# Reading a minibinder's interface with a STAS domain

The surface covered by this binder was mostly helical, a stretch of nonpolar and small polar side chains with charged residues around it. It belonged to a STAS domain-containing protein from Alphaproteobacteria, and the sequence shown may be just one domain of that protein.

Target sequence: MEYNVRGDDNSKELFLQGRLTFSDNVVFRKIVDDLKEYNGTKCVFDLSSLEFIDSAGLGMLMLLRDATVGKPFTLSIRNADGQVRRMLEIAKFDALIPFED

Starting binder, 83 residues: SQNQIAEINKKLEKAEKEAEKLIKAIEEDKELPPEKKEELQHLAKSLRQTIRMVIKLDSLEQKRQNRRAILYLIKATREGINN

The predicted pose of the binder on its target:
Amino acid sequence: MEYNVRGDDNSKELFLQGRLTFSDNVVFRKIVDDLKEYNGTKCVFDLSSLEFIDSAGLGMLMLLRDATVGKPFTLSIRNADGQVRRMLEIAKFDALIPFED
Amino acid sequence: SQNQIAEINKKLEKAEKEAEKLIKAIEEDKELPPEKKEELQHLAKSLRQTIRMVIKLDSLEQKRQNRRAILYLIKATREGINN
């Protein structure tokens, strides 16, 4: 999995690309740690370029949501498609992290 | 803390057995549409592997956090079979 960050001090967009699996555990924990330090109002995960997710990836998104629940920013998912969208739907992720489609 | 790690690992091993049961139930289910069966099998097999990797983590807190996610996904997978 690769990612890039766009936006400013108040609004953050994280674009995930490729495959989100357990091999990304260390990188994803760094993303979580960075978001714990983030003082803006909005954070969006754009999944348009994410082509694959497994249960470890779903679990990482859950852990991110749990780790940031007390922070002042809103968290949402945008542009999930294909296999990634189907996995998110099976896991009922819209109840965990709102979709911004 | 060594006792707490042993205790959480026993709970994770139980979850691994539950994931194994889901894999078998999905494989043996003849009512599931083929595409849904494939998606549920992928989720269940990857869940089993994720549990195995979480057992190998050193951090008690990471094991506990991942176990919450694992239990949620076991429930979601089981509901997917029954719906």

The binder's second helix ran past the target's Phe22, Ser55 and Ala56 and reached its Arg86 and Met87. The third helix lay across the target's Leu58, Met62 and Ala91, with polar contacts to Arg29, Asp66 and Lys92.

Every structure and every effect on binding described here was computed, and none was measured. Each candidate carried one or two mutations in the binder and was compared with the current lead, which at first was the starting design.

## The binder's loop and flanking helices

Leu57Phe + Ala76Ser was worth a look because it sharply impaired predicted binding. The binder's Leu57, in the loop between the second and third helices, had grazed the target's Phe22 and Asn25, whereas phenylalanine found no lasting contact. On the third helix, serine sat closer to the target's Ala91 than alanine had, and the binder's Glu39 gained contact with the target's Ile90. A poorly fitting ring or a hydroxyl in nonpolar surroundings could each have been costly. The starting design remained the lead.

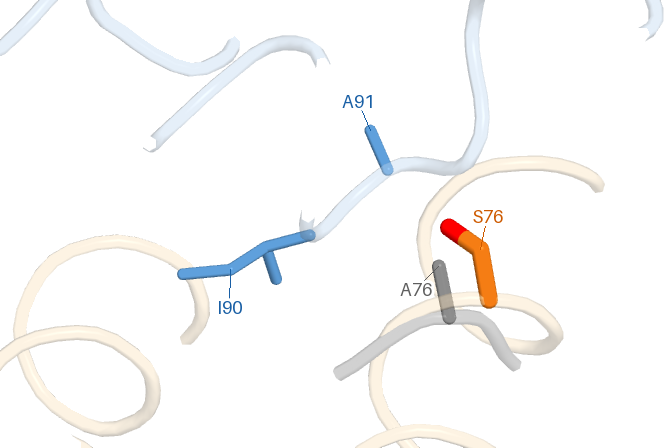
Ala76Ser beside the target's Ile90 and Ala91, with the old side chain in gray, the new one in orange and target residues in blue. These views use one predicted model apiece and draw its polar contacts as dashes; some don't hold up in repeat predictions, and the text doesn't count them.

Met53Glu + Tyr72Arg was computed to be favorable and became the current lead. Glutamate, on the second helix, kept methionine's contact with the target's Phe22. On the third helix, tyrosine had rested against the target's Met62, Ala91 and Leu96 and hydrogen-bonded to the backbone of Ala91 and Lys92. Arginine kept only Met62 from that set and formed a salt bridge with the target's Asp66, despite the like charge of the target's Arg65 nearby. The binder's Gln65 also met the target's Leu63. The charge pair may have helped, but neither mutation was tested alone.

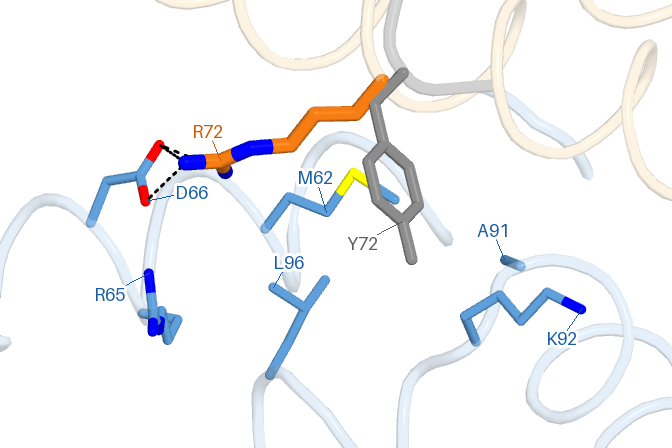
Tyr72Arg among the target's Met62, Arg65, Asp66, Ala91, Lys92 and Leu96.

Against the current lead, Thr50Gln + Ala76Trp likely lost on binding by a wide margin. Like threonine, glutamine on the second helix hydrogen-bonded to the target's Ser55 and touched Ala56, but it lacked the bond to the Ala56 backbone. Tryptophan kept alanine's contact with the target's Ala91 and extended to Lys92. Either the missing bond or the bulky ring could have been responsible, and the pair was dropped.

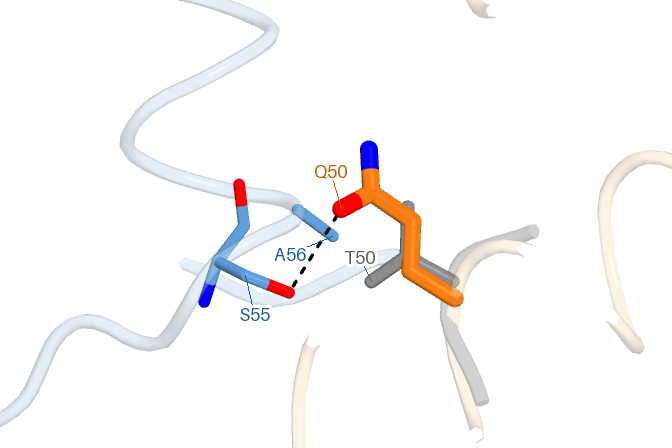
Thr50Gln next to the target's Ser55 and Ala56.

## The third helix over the target's Met62 and Leu63

Under Arg72Leu + Leu73Tyr, predicted affinity moved steeply downward. In the lead, the binder's Arg72 paired with the target's Asp66, and its Leu73 nestled against the target's Ser55, Leu58 and Met62. The variant could not be placed on the target with any confidence, so its contacts were unknown. Tyrosine may have been too large for the leucine's space, though the simultaneous loss of arginine clouded that inference. Neither was kept.

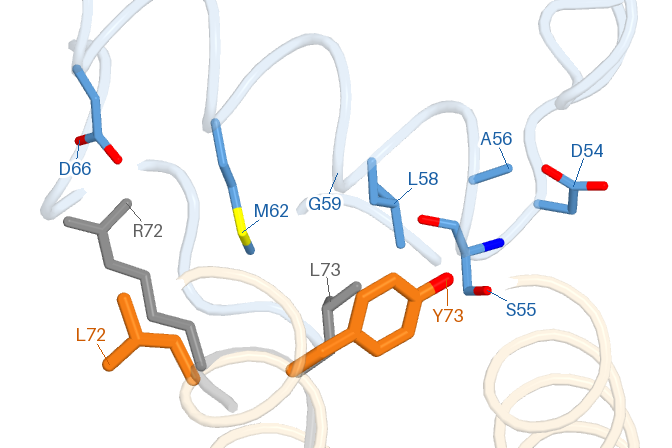
Arg72Leu + Leu73Tyr, laid onto the earlier design's pose, near the target's Ser55, Leu58, Met62 and Asp66.

Given Gln65Ile, modelled binding dropped. Both side chains touched the target's Leu63, but the binder's neighboring Gln62 lost its contact with the target's Arg29. A rigid, branched side chain may have suited this partly polar edge less well than a flexible one, and glutamine stayed.

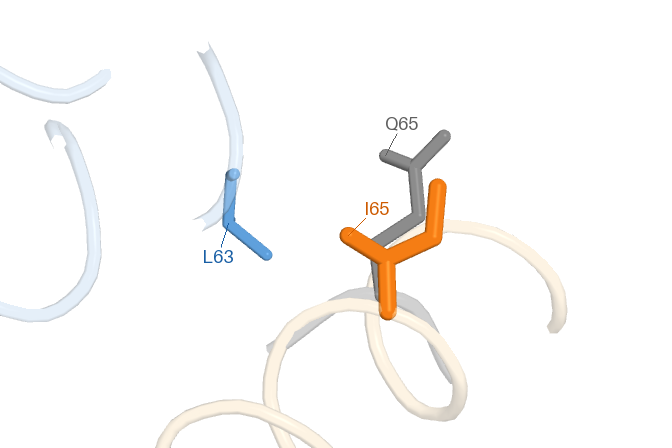
Gln65Ile beside the target's Leu63.

## Around the target's Phe22 and Ser55

With Val54Ala + Leu57Phe, predicted binding deteriorated greatly relative to the lead. The binder's Val54, late in the second helix, had brushed the target's Phe22, and Leu57 had leaned against the same ring. Neither replacement held a stable contact with the target. The pair thus uncovered part of an aromatic surface, a plausible cause of the loss, and was discarded.

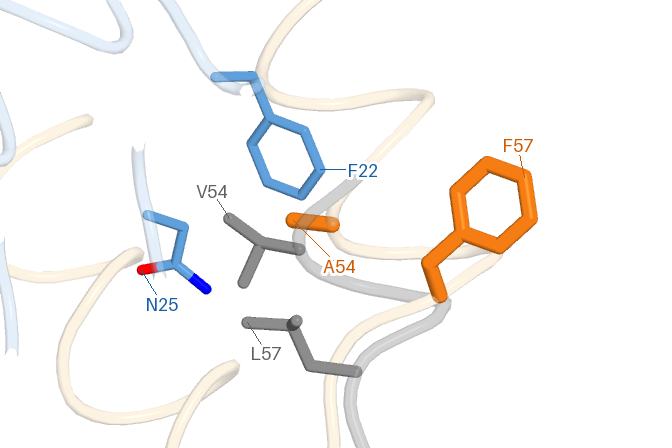
Val54Ala + Leu57Phe near the target's Phe22 and Asn25.

Leu43Tyr deserved a look because it severely weakened computed binding. On the second helix, leucine had rested against the target's Ser55. Tyrosine made a backbone hydrogen bond to that serine and reached the target's Leu58, Met87, Ile90 and Ala91. Meanwhile, the binder's Ser46 and Thr50 each lost a hydrogen bond to Ser55, and its Glu39 parted from Met87. The ring seemed to win its contacts by unsettling the rest of the helix, so a wider reach did not mean a better fit. Leucine was retained.

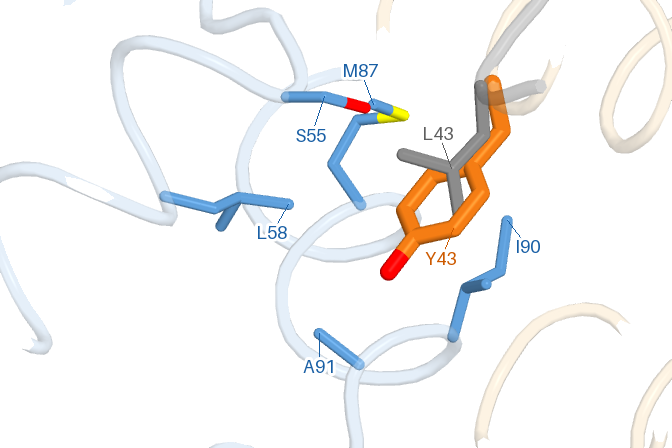
Leu43Tyr among the target's Ser55, Leu58, Met87, Ile90 and Ala91.

Leu57Tyr was predicted to be strongly unfavorable and was set aside. Where the binder's leucine had sat against the target's Phe22, tyrosine only skimmed it. This single mutation echoed both candidates carrying Leu57Phe, suggesting that the loop could present a leucine to Phe22 but not an aromatic ring.

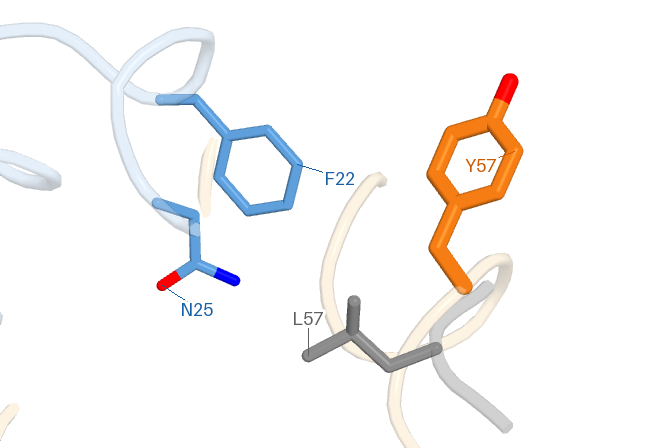
Leu57Tyr near the target's Phe22 and Asn25.

Compared with the current lead, Ser46Thr + Leu47Gln likely lost on binding. Both second-helix positions faced the target's Ser55. Threonine kept serine's side-chain hydrogen bonds to it and touched the target's Asp54, while glutamine stayed against Ser55, but both positions lost their backbone bonds to it. The binder's His42 and Leu43 gained backbone-mediated bonds to the target, yet its Thr50 let go of Ser55 and its Gln65 left Leu63. The rearranged network was apparently a poorer one, and the lead stood.

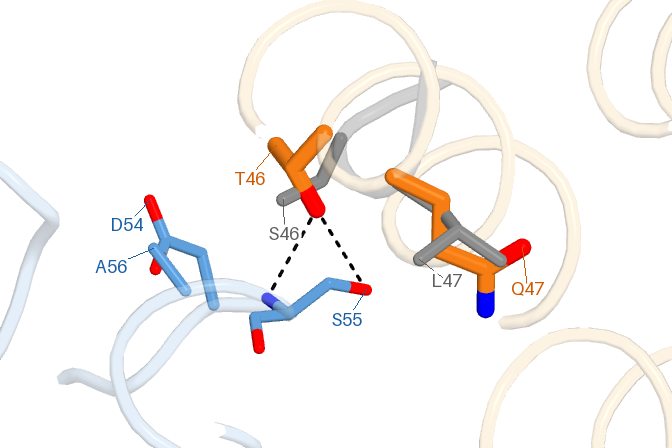
Ser46Thr + Leu47Gln beside the target's Asp54, Ser55 and Ala56.

Under Leu43Phe + Glu53Leu, expected affinity fell a long way. Phenylalanine traded the target's Ser55 for Leu58, Ile90 and Ala91, and the binder's Glu39 again lost the target's Met87. Leucine at position 53 touched the target's Phe22 just as glutamate had. The resemblance to Leu43Tyr made the ring the likelier culprit, without clearing Glu53Leu. Neither was carried forward.

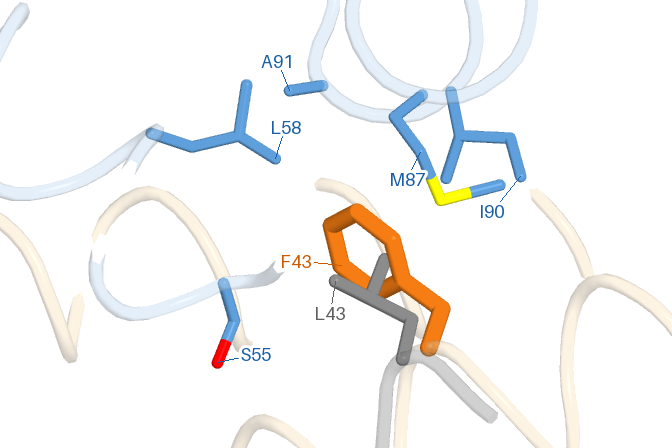
Leu43Phe among the target's Ser55, Leu58, Met87, Ile90 and Ala91.

## The target's Gly59 patch and the interface margins

Given Asn66Trp, predicted binding rose, and this candidate became the current lead. Asparagine, on the third helix, had hardly reached the target's Leu63. Tryptophan spread over the target's Phe22, Ala56, Gly59, Met60 and Leu63 and hydrogen-bonded to its Asn25. Glycine has no side chain, so Gly59 probably left a hollow with nonpolar walls that the ring could fill. Elsewhere, the binder's His42 gained contacts with the target's Ile53, Asp54 and Gln83, while its Leu43, Ser46 and Leu47 gave up some with Ser55.

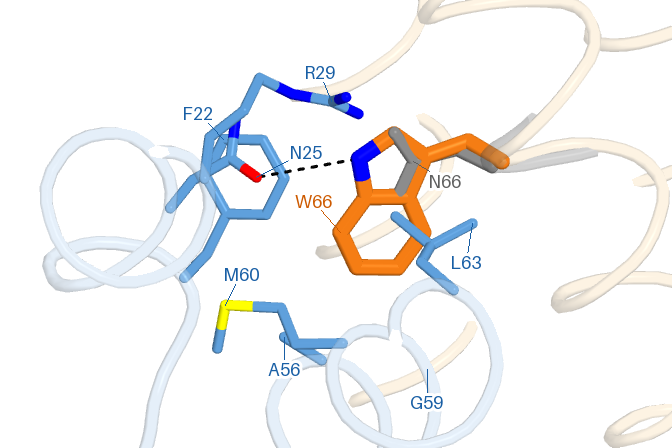
Asn66Trp with the target's Phe22, Asn25, Ala56, Gly59, Met60 and Leu63.

With Leu40Arg, computed binding remained about the same, and leucine stayed. Both side chains, on the second helix, only grazed the target's Ile90. The position was presumably too peripheral for its charge to matter much.

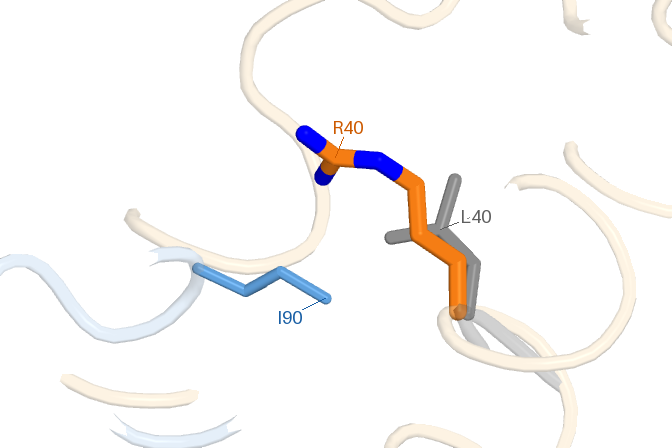
Leu40Arg near the target's Ile90.

Gln65Lys merited a look because it did not appreciably move predicted binding. In this lead, the binder's glutamine hydrogen-bonded to the target's Arg29. Lysine gave that up, lay against the target's Leu63 and came near the like-charged Lys36. Its tolerance, set against the earlier isoleucine result, hinted that a flexible polar side chain mattered more than any one bond. The lead was unchanged.

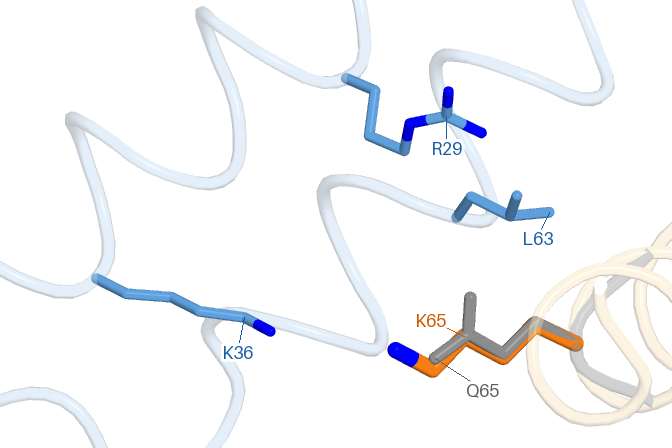
Gln65Lys near the target's Arg29, Lys36 and Leu63.

Thr50Phe + Trp66Phe had little modelled effect and was not adopted. At position 66, phenylalanine still touched the target's Phe22, Asn25, Met60 and Leu63, but lost Ala56, Gly59 and the hydrogen bond to Asn25. Phenylalanine at position 50 surrendered threonine's bond to the Ala56 backbone and covered the target's Phe22, Ser55, Ala56 and Gly59. The binder's Gln62 also picked up a bond to Asn25. The rings appeared to share the patch that tryptophan had filled, which suggested that covering it mattered more than which residue did so.

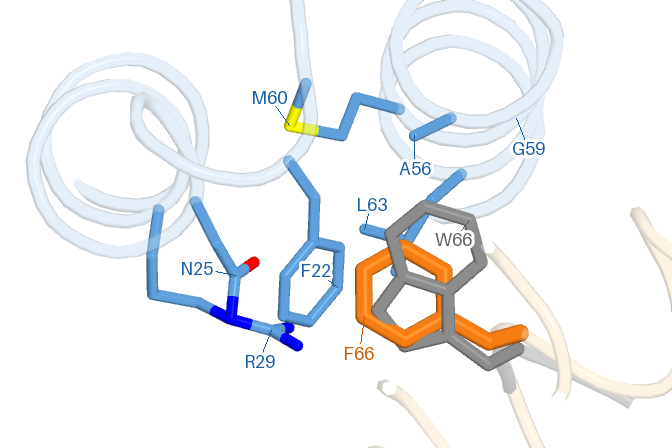
Trp66Phe with the target's Phe22, Asn25, Ala56, Gly59, Met60 and Leu63.

Against the current lead, Gln62His + Arg72Gln likely tied on binding, so the lead stayed. Histidine preserved glutamine's contact with the target's Arg29. Glutamine at position 72 still lay against the target's Met62, shedding both the salt bridge to Asp66 and the like-charge approach to the target's Arg65. Those changes may have offset each other, and the salt bridge was dispensable at least in this pairing.

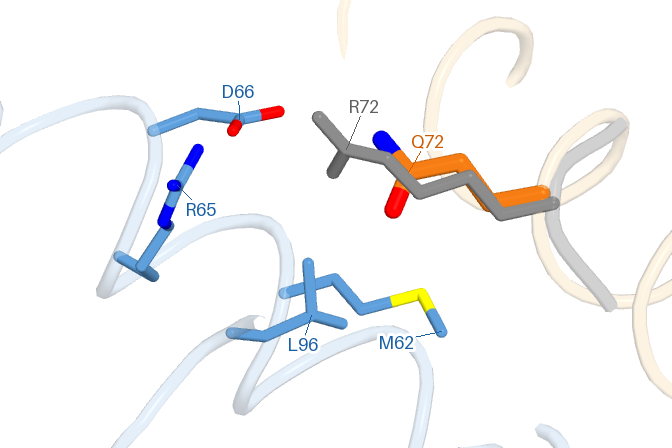
Arg72Gln near the target's Met62, Arg65, Asp66 and Leu96.

Under Glu79Leu, predicted affinity hardly moved. Glutamate, near the end of the third helix, had formed a salt bridge with the target's Lys92, while leucine made no persistent contact. Water competes for exposed charges, which may explain why the bridge contributed so little. Glutamate was retained.

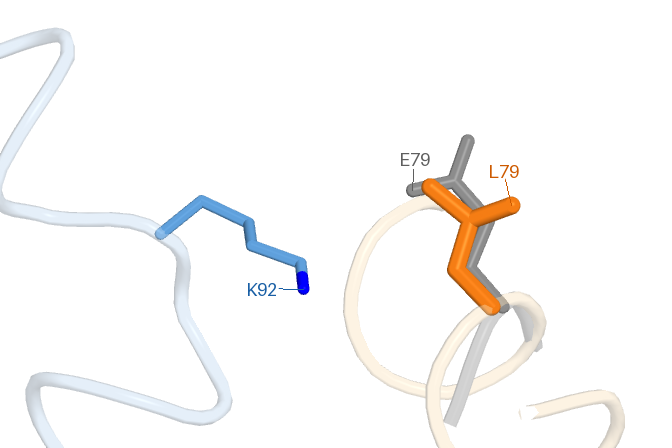
Glu79Leu near the target's Lys92.

## What this surface favored

The best design carried Met53Glu + Tyr72Arg + Asn66Trp and was predicted to bind far better than the start, with a confidently modelled interface.

Its sequence: SQNQIAEINKKLEKAEKEAEKLIKAIEEDKELPPEKKEELQHLAKSLRQTIREVIKLDSLEQKRQWRRAILRLIKATREGINN

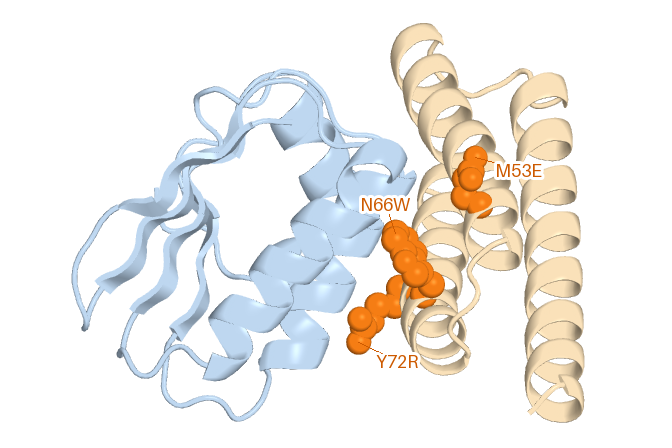
The whole final complex, with the target in pale blue, the binder in pale orange and the side chains that differ from the start as orange spheres.

The predictions favored aromatic cover for the patch formed by the target's Phe22, Ala56, Gly59, Met60 and Leu63, supplied by the binder's Trp66 or comparably by phenylalanines at 50 and 66. They favored leucine at binder positions 43, beside the target's Met87 and Ile90, and 57, against its Phe22. The binder's Ser46, Leu47 and Thr50 seated the second helix around the target's Ser55 and Ala56, while Val54, Leu73 and Ala76 supplied compact nonpolar contacts, although these residues were only changed in pairs.

The margins were more forgiving. The predictions accepted flexible polar side chains at binder positions 65 and 72, and changed little with a new charge at 40 or a lost salt bridge at 79. They argued against isoleucine at 65, aromatic rings at 43 and 57 and, less certainly, extra bulk at 73 and 76. A large side chain was favored where the target left room for it and disfavored where it seemed to unseat the binder's helix.